# Design review: an antibody Fv against a large polyvalent protein associated domain-containing protein

The target is a bacterial large polyvalent protein associated domain-containing protein.

Target sequence: MMYPFMTLNDETEIVHSEMKPDGRVKVYIEKPDEKVCFKHATCWLPDYTWEDIYGFSQNDIKKIQEIIESTANLILEFSQEGGFQGAANL

Starting Fv, with each chain numbered sequentially: VH: QITLKESGPTLVKPTQTLTLTCTFSGFSLDMPVIMLSWIRQPPGKALEWLASISSLGNTINNPSLKSRLTVTKDTSKNQVVLTMTNMDPVDTATYYCARADRLNDGGIVISVWGQGTLVTVSS VL: DIQMTQSPSSLSTSVGDRVTITCRASQGIENNLAWYQQKPGKAPKLLIYAASNLASGVASRFSGSGSGTDFTFTISSLQPEDVATYFCQQYFRAPQTFGQGTKLEIK

This is the structural model for those sequences.
């Protein structure tokens, strides 16, 4: 299940999974694009392992990773509590 | 068993707005690999892709129709809604909703189609 | 937009015959091509994706090949239930576009 986290100014959406049994969290990034329909990429926390990158440049990925790094503690916390909405009920 | 069904009016007048609902079962539109597309086929012509909506609610419209199309979803009801403004007789077609799946290489393939609904635009 | 040109537009042949349908893209689409079967009054059905991959539950007499701009769909031995319209679709670039279709009949 993927939980909403953040929308960037350029319509890039950042969402995250629940924390997996091995302690990893999937972070999924998607941006609408008129040529390829949707640019997307996956980043695994806490190791910042990237996979399934489509349409994003390496510079784009670097900028997105900086945002994920600056908010990683929140992503990890929310992933254990049913996302932002679940955590807000604590 | 995945199914999709289009519902809405079968006859609209020129200039009216068409609203079609796709009700689906056997899956939820809540995984990034799953999308829903709208496609139409005018009588005797090739199929035309209209729009796609991701599980995140992001939409991409066919540029030739971009300003006329709106696609929204209601995940709790397993529904996606197409709204198309300013209908014209040339928009007479069979309208399909379809599930699309993202492959590992990023390709997006239509995996399951609805039965389609014929919409006639006439005075 | 990427145009898909499909041939022939119609085909009539006998049960047991090999059927070949071609699809040409106006520009390179790598292997981002799907084939669909549509019987009269029914929803289209995915047969082949990524040019050559058989979709789940699809009979092995169906096959596809090609890459780039030239693609071929084959039924190795035509069966009576294969009477349908067949069409290709590119999914390399938006807008995704379709061939006109090939109506397949049995003599």
């Amino acid at each position: 299940m993927m939980y909403p986290f953040m929308t960037l100014n350029d319509e890039t959406e950042i969402v995250h999974s629940e924390m997996k049994p091995d302690g990893r969290v999937k972070v999924y990034i998607e941006k609408p694009d008129e040529k390829v329909c949707f640019k997307h990429a996956t980043c695994w926390l806490p190791d910042y392992t990237w996979e399934d990158i489509y349409g994003f440049s390496q510079n784009d990925i670097k900028k997105i990773q900086e945002i994920i790094e600056s908010t990683a503690n929140l992503i990890l916390e929310f992933s254990q509590e049913g996302g932002f909405q679940g955590a807000a009920n604590l | 068993q995945i199914t999709l069904k289009e519902s809405g009016p079968t006859l609209v007048k020129p200039t009216q707005t068409l609203t079609l609902t796709c009700t689906f079962s056997g899956f939820s539109l809540d995984m990034p690999v799953i999308m829903l597309s709208w496609i139409r086929q005018p009588p005797g012509k090739a199929l035309e892709w209209l729009a796609s909506i991701s599980s995140l609610g992001n939409t991409i419209n066919n540029p030739s129709l971009k300003s006329r199309l709106t696609v929204t979803k209601d995940t709790s009801k397993n529904q996606v809604v197409l709204t198309m403004t300013n209908m014209d007789p040339v928009d007479t077609a069979t309208y399909y909703c379809a599930r699309a799946d993202r492959l590992n290489d990023g390709g997006i393939v239509i995996s399951v189609w609805g039965q389609g609904t014929l919409v006639t635009v006439s005075s | 937009d990427i145009q898909m040109t499909q041939s022939p537009s119609s085909l009539s042949t006998s049960v047991g015959d090999r059927v070949t349908i071609t699809c040409r893209a106006s520009q390179g689409i790598e292997n981002n091509l799907a084939w669909y079967q549509q019987k009269p009054g029914k929803a289209p059905k995915l047969l082949i994706y990524a040019a050559s991959n058989l979709a789940s539950g699809v009979a092995s007499r169906f096959s596809g090949s090609g890459s780039g701009t030239d693609f071929t769909f084959t039924i190795s031995s035509l069966q009576p239930e294969d009477v349908a319209t067949y069409f290709c679709q590119q999914y390399f670039r938006a807008p995704q576009t379709f061939g006109q279709g090939t109506k397949l009949e049995i003599k």

Nothing here has been assayed; every structure and every effect on binding is a model's prediction.

## Round 1: Heavy-chain P32L/L56Y

With the starting design as the baseline, heavy-chain P32L/L56Y lowers predicted affinity for the target. Heavy-chain Pro32 in CDR-H1 originally rests against target Met2 and Tyr28, while heavy-chain Leu56 in CDR-H2 covers target Val15, Tyr28 and Glu30.

The variant cannot be placed on the target with confidence, so its contacts are unknown. Both replacements add bulk near target Tyr28 and may crowd the strand surface, but their effects cannot be separated. The starting design remains the working design.

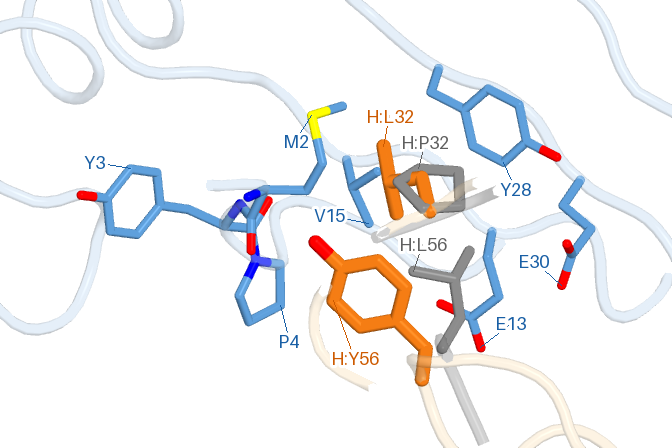
Heavy-chain P32L/L56Y is laid onto the earlier pose near target Met2, Val15, Tyr28 and Glu30, with old side chains in gray, new ones in orange and target residues in blue. Dashes in these pictures mark polar contacts in a single prediction; a bond that most other predictions lack is treated as absent in the text.

## Round 2: Heavy-chain I60V

It would seem that heavy-chain I60V leaves predicted affinity higher. Isoleucine at this CDR-H2 position touches target Cys37 and Phe38. Valine keeps both and adds target Pro32, and light-chain Ala94 also settles against target Lys35.

Valine is branched and hydrophobic like isoleucine, but one carbon smaller. That it reaches more of the target suggests that the trim lets the surfaces sit closer. I60V is carried forward.

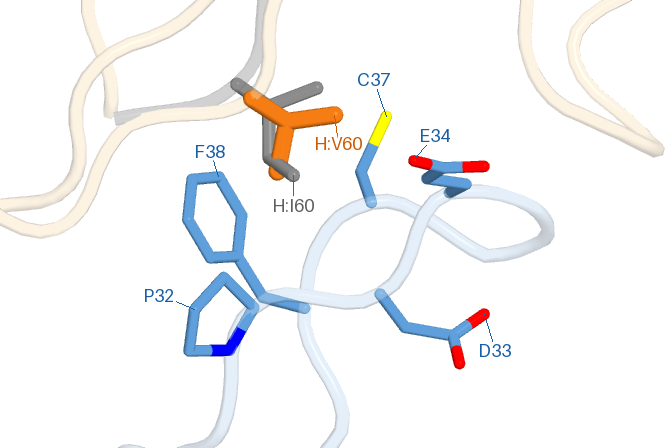
Heavy-chain I60V is shown with target Pro32, Cys37 and Phe38.

## Round 3: Heavy-chain V60Y

The binder bearing heavy-chain V60Y is predicted to engage the target far less tightly than the working design does. Valine fits against target Pro32, Cys37 and Phe38, whereas tyrosine yields no reliable binding arrangement. Together with the preference for valine over isoleucine, this points to a confined space with no room for a phenol ring. Valine stays.

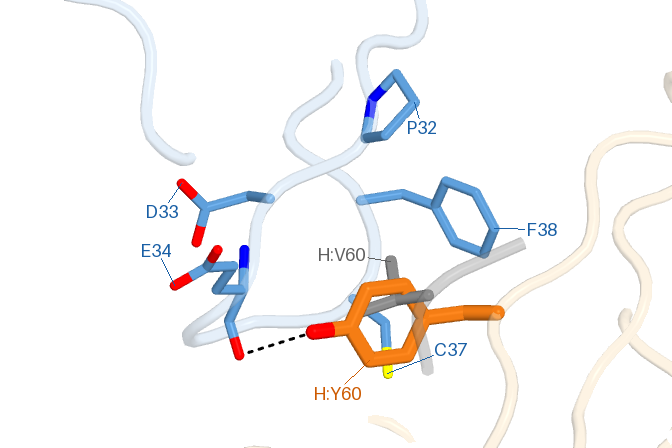
Heavy-chain V60Y is shown with target Pro32, Cys37 and Phe38.

## Round 4: Heavy-chain N58R/G107D

Relative to the working design, heavy-chain N58R/G107D lowers computed affinity. Heavy-chain Asn58 in CDR-H2 hydrogen-bonds to target Glu30 and lies against target Pro32 and Phe38. Heavy-chain Gly107 in CDR-H3 makes no lasting contact.

The variant's placement is uncertain. Arginine complements the nearby glutamate in charge but may be too long, or aspartate may disturb a loop that relies on glycine's flexibility. Either could be responsible, and neither is kept.

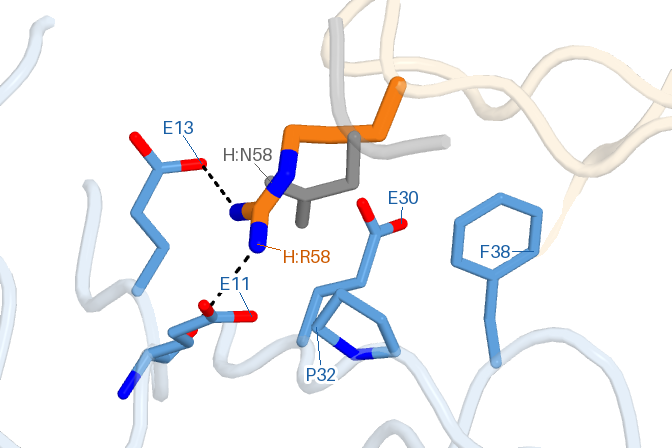
Heavy-chain N58R is shown with target Glu11, Glu13, Glu30, Pro32 and Phe38.

## Round 5: Heavy-chain N58H/light-chain Q96F

The pairing of heavy-chain N58H and light-chain Q96F appears to leave modelled affinity higher. Heavy-chain His58 preserves asparagine's hydrogen bond to target Glu30 and its contacts with target Pro32 and Phe38. It also leans on that glutamate and adds a hydrogen bond to the backbone of target Glu11. Nearby, heavy-chain Ser52 now meets target Phe38, and heavy-chain Leu56 meets target Glu13.

In CDR-L3, light-chain Gln96 has no stable partner, while phenylalanine reaches target Cys37. A polar ring plausibly suits the acidic strands and a nonpolar ring the cysteine, but this round cannot divide the credit. Both enter the working design.

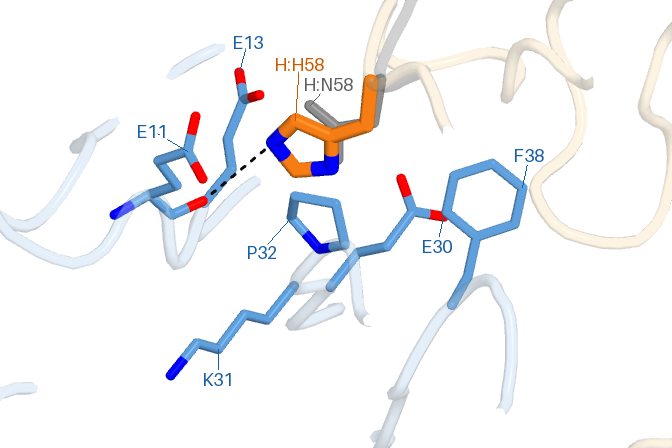
Heavy-chain N58H is shown with target Glu11, Glu30, Pro32 and Phe38.

## Round 6: Heavy-chain R102H

With heavy-chain R102H, the binder is expected to engage the target less tightly than the working design does. At this CDR-H3 position, arginine and histidine both hydrogen-bond to target Tyr28 and His40 and lie against the latter. The variant even adds a contact between heavy-chain Asn104 and target Asp52.

The contacts therefore do not explain the loss. Arginine's positive charge may matter near the acidic strands, since it forms a salt bridge with target Glu30 in the starting design and histidine is usually neutral. Arginine is retained.

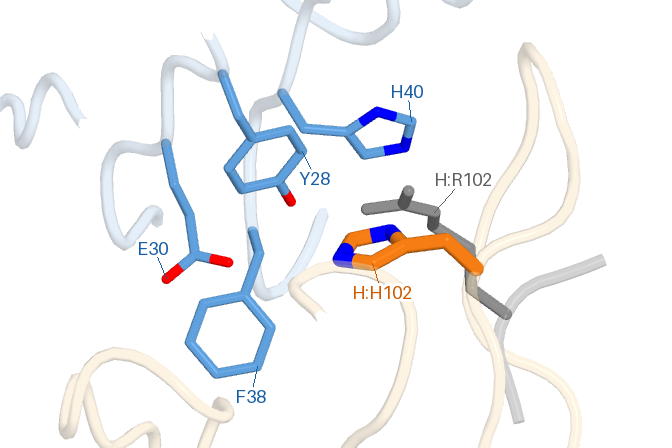
Heavy-chain R102H is shown with target Tyr28, Glu30, Phe38 and His40.

## Round 7: Heavy-chain S54H

With the working design as the baseline, heavy-chain S54H sharply lowers predicted affinity. Heavy-chain Ser54 in CDR-H2 hydrogen-bonds to target Glu30 while tucked against target Phe38. With histidine, no dependable complex emerges. Its ring can form hydrogen bonds too, but probably cannot fit where the small hydroxyl sits. Serine stays.

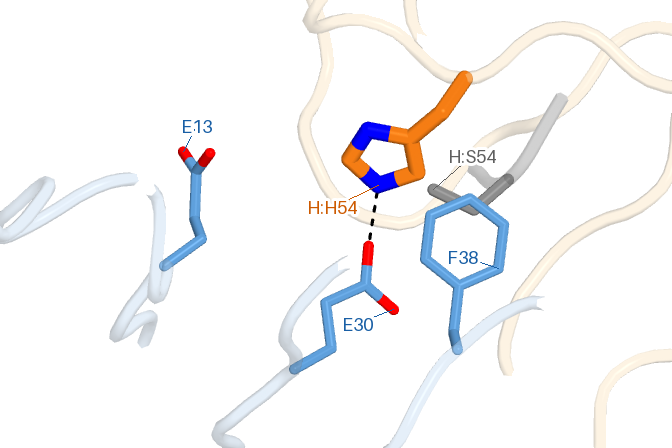
Heavy-chain S54H is shown with target Glu13, Glu30 and Phe38.

## Round 8: Light-chain R93K

It would seem that light-chain R93K leaves computed affinity lower. Light-chain Arg93 in CDR-L3 only grazes target Lys35, whereas lysine lies against it. The charge is unchanged, so the closer approach may simply bring two positive groups together, though the contacts alone do not establish a cause. The replacement is dropped.

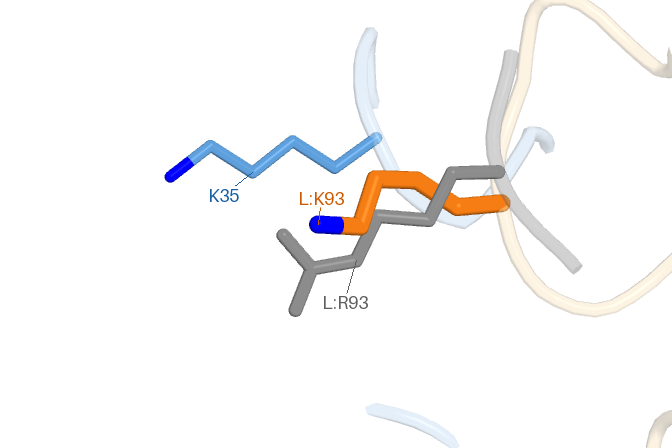
Light-chain R93K is shown with target Lys35.

## Round 9: Light-chain F96I

The binder bearing light-chain F96I is modelled to engage the target much less tightly than the working design does. Light-chain Phe96 rests on target Cys37, which isoleucine scarcely reaches. Both side chains are hydrophobic, so the length or flat shape of the ring is the likely advantage. This single replacement shows that the phenylalanine matters in its own right, and it is kept.

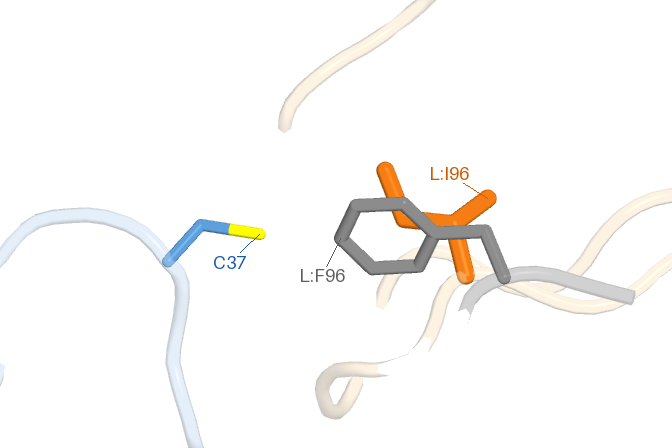
Light-chain F96I is shown with target Cys37.

## Round 10: Heavy-chain G106F

Against the working design, heavy-chain G106F greatly lowers expected affinity. Heavy-chain Gly106 in CDR-H3 brushes target His40 and Tyr54, and phenylalanine finds no consistent partner.

Elsewhere, heavy-chain Ser52 loses target Phe38, heavy-chain Val60 loses target Pro32, and heavy-chain Arg102 loses its hydrogen bond to target Tyr28. A new backbone hydrogen bond between heavy-chain Pro32 and that tyrosine does not compensate. Such scattered changes suggest that the bulky residue reshapes the loop and shifts the heavy chain. Glycine remains.

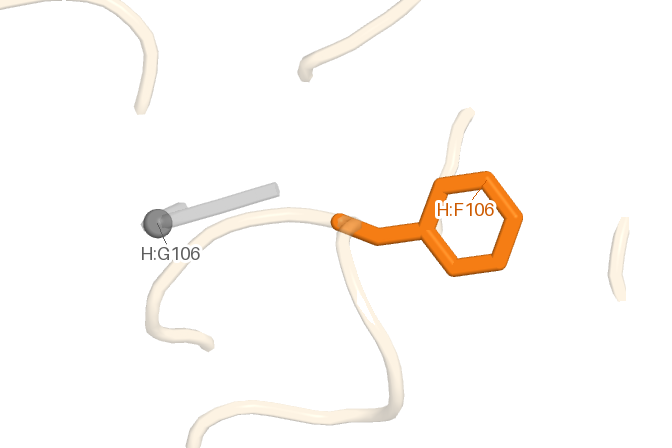
Heavy-chain G106F is shown with the old binder laid onto the new pose and no target residue near enough to draw.

## Round 11: Heavy-chain S54R/L56K

Heavy-chain S54R/L56K appears to leave predicted affinity far lower. In the working design, heavy-chain Ser54 bonds to target Glu30 and touches target Phe38, while heavy-chain Leu56 spans target Glu13, Val15, Tyr28 and Glu30.

The variant has no trustworthy docked structure. Positive charges might seem suited to these glutamates, but long, flexible side chains probably sacrifice the close fit of the hydroxyl and the nonpolar cover of leucine. Their separate costs are unknown, and both are discarded.

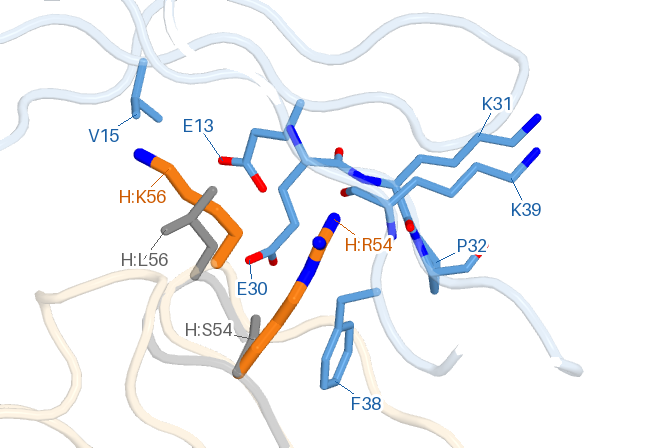
Heavy-chain S54R/L56K is laid onto the earlier pose near target Glu13, Val15, Glu30 and Phe38.

## Round 12: Heavy-chain S54T/T59G

The binder carrying heavy-chain S54T/T59G is predicted to hold the target far less tightly than the working design does. Heavy-chain Thr59 in CDR-H2 only skims target Pro32 and Phe38, and the variant's position is too uncertain to assign new contacts.

Threonine at heavy-chain position 54 retains a hydroxyl for target Glu30, but its extra methyl may crowd target Phe38. Alternatively, glycine may loosen the backbone between heavy-chain His58 and Val60. The pair is set aside without showing whether S54T alone is tolerated.

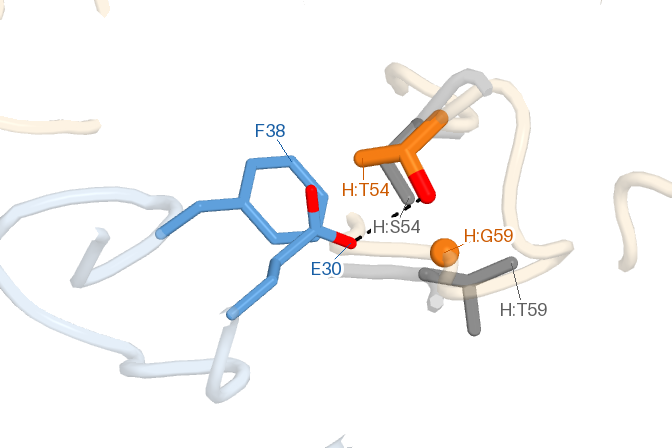
Heavy-chain S54T/T59G is shown with target Glu30 and Phe38.

## Round 13: Heavy-chain D105N/light-chain A94V

With the working design as the baseline, heavy-chain D105N together with light-chain A94V raises modelled affinity. Light-chain Ala94 in CDR-L3 forms a backbone-to-backbone hydrogen bond with target Lys35. Valine keeps that bond and adds packing against target Glu34, Lys35 and Cys37, while light-chain Arg93 gains target Val36.

Heavy-chain residue 105 in CDR-H3 stays at the fringe of target Tyr54 as either aspartate or asparagine. The visible gains suggest that valine fills space along the target loop, but removing a negative charge near an acidic target could also help. Both are carried forward.

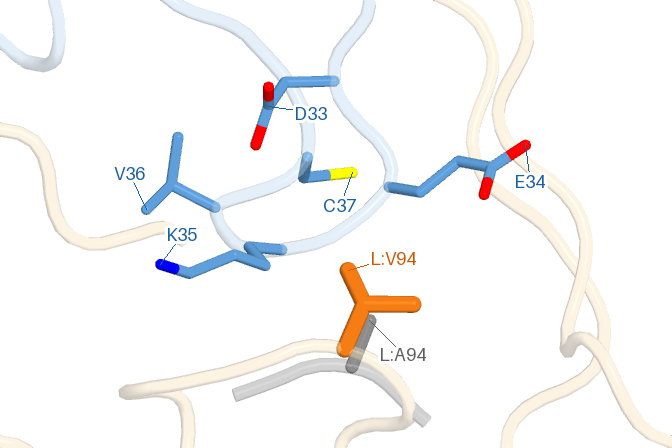
Light-chain A94V is shown with target Glu34, Lys35, Val36 and Cys37.

## Round 14: Heavy-chain H58F

It would seem that heavy-chain H58F leaves computed affinity much lower. Phenylalanine touches target Glu13 and Pro32 but gives up histidine's hydrogen bonds to target Glu30 and the Glu11 backbone, along with its packing against target Glu30 and Phe38. Heavy-chain Ser52 also parts from target Phe38.

A ring alone is apparently insufficient here, and histidine's polar nitrogens are probably what suit the site. Histidine stays.

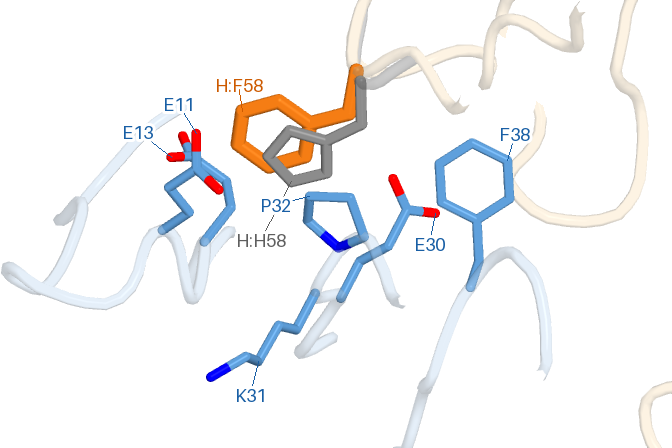
Heavy-chain H58F is shown with target Glu11, Glu13, Glu30, Pro32 and Phe38.

## Round 15: Light-chain F96L

The binder bearing light-chain F96L is expected to engage the target less tightly than the working design does. Leucine fails to maintain phenylalanine's contact with target Cys37 and finds no other. As with isoleucine, a smaller aliphatic side chain seems unable to bridge the gap that the ring fills. Phenylalanine is retained.

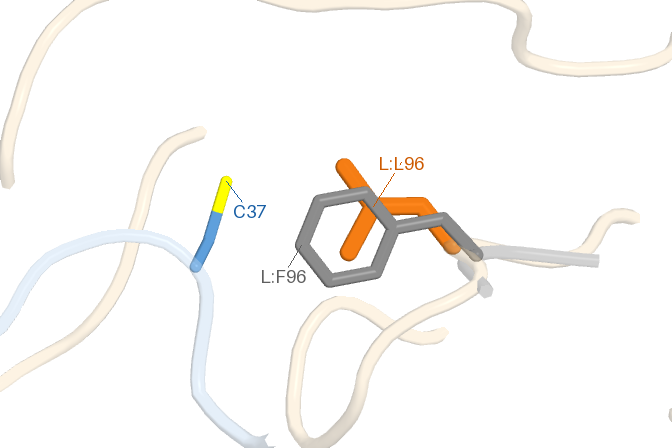
Light-chain F96L is shown with target Cys37.

## Round 16: Heavy-chain L56F

Compared with the working design, heavy-chain L56F lowers predicted affinity by a wide margin. Phenylalanine keeps leucine's contacts with target Val15 and Tyr28 but trades target Glu30 for Met2. Heavy-chain His58 also loses its hydrogen bonds to target Glu11 and Glu30, and heavy-chain Ser52 loses target Phe38.

The larger ring probably displaces CDR-H2 enough to break its neighbours' interactions. Leucine stays.

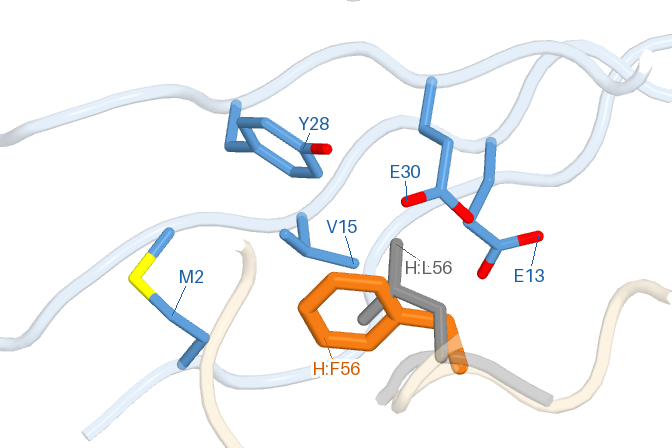
Heavy-chain L56F is shown with target Met2, Val15, Tyr28 and Glu30.

## Round 17: Light-chain N32Y

Light-chain N32Y appears to leave predicted affinity higher. Light-chain Asn32 in CDR-L1 has no persistent contact, whereas tyrosine reaches target Tyr54. Heavy-chain Asn104 also comes to rest against target Asp52.

The longer aromatic side chain plausibly extends the interface to a loop residue that CDR-H3 only brushes. N32Y joins the working design.

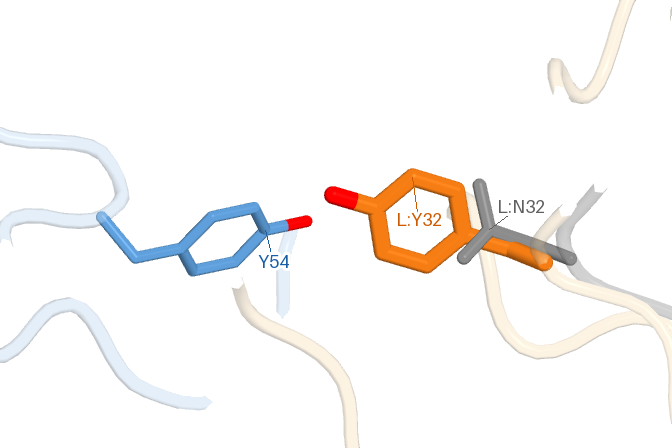
Light-chain N32Y is shown with target Tyr54.

## The resulting design

The best design combines heavy-chain N58H/I60V/D105N with light-chain N32Y/A94V/Q96F. It is predicted to bind far better than the starting design, and its interface is modelled with confidence.

Final sequence: VH: QITLKESGPTLVKPTQTLTLTCTFSGFSLDMPVIMLSWIRQPPGKALEWLASISSLGHTVNNPSLKSRLTVTKDTSKNQVVLTMTNMDPVDTATYYCARADRLNNGGIVISVWGQGTLVTVSS VL: DIQMTQSPSSLSTSVGDRVTITCRASQGIENYLAWYQQKPGKAPKLLIYAASNLASGVASRFSGSGSGTDFTFTISSLQPEDVATYFCQQYFRVPFTFGQGTKLEIK

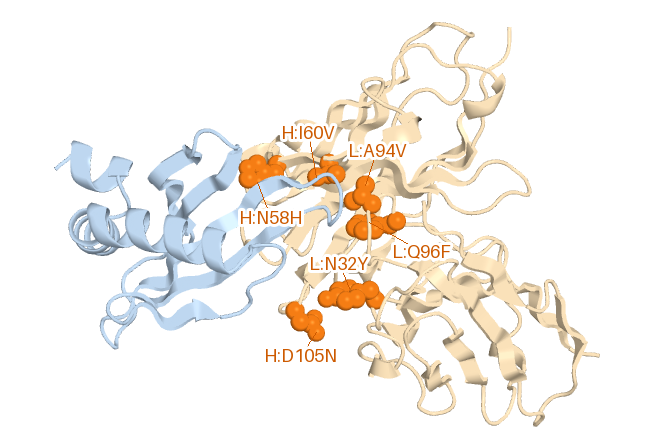
The whole final complex is shown with the target in pale blue, the binder in pale orange and the side chains that differ from the start as orange spheres.

## What this target wants from a binder

The predictions favor a closely fitted CDR-H2 over target Glu30 and Phe38. On the heavy chain, that means a small hydroxyl at Ser54, a medium aliphatic side chain at Leu56, a hydrogen-bonding ring at His58 and a compact hydrophobe at Val60. In CDR-H3, they favor heavy-chain Arg102 beside target Tyr28 and His40, and glycine at heavy-chain position 106. Heavy-chain Pro32, Met35 and Ile108 supply further nonpolar contact, though none is varied on its own.

Added bulk fares better on the light chain. The predictions favor light-chain Val94 along the target loop from Glu34 to Cys37, with its backbone hydrogen bond intact and light-chain Arg93 beside it. They also favor aromatic rings at light-chain Phe96 and Tyr32, which reach target Cys37 and Tyr54 respectively.

The replacements to avoid, on this computed evidence, are rings at heavy-chain positions 54, 56, 60 and 106, a nonpolar ring at heavy-chain position 58, and smaller aliphatic residues at light-chain position 96. Long positive side chains in CDR-H2, tried only in pairs of replacements, also fare poorly, which suggests that these acidic strands reward shape and hydrogen-bond geometry more than added charge.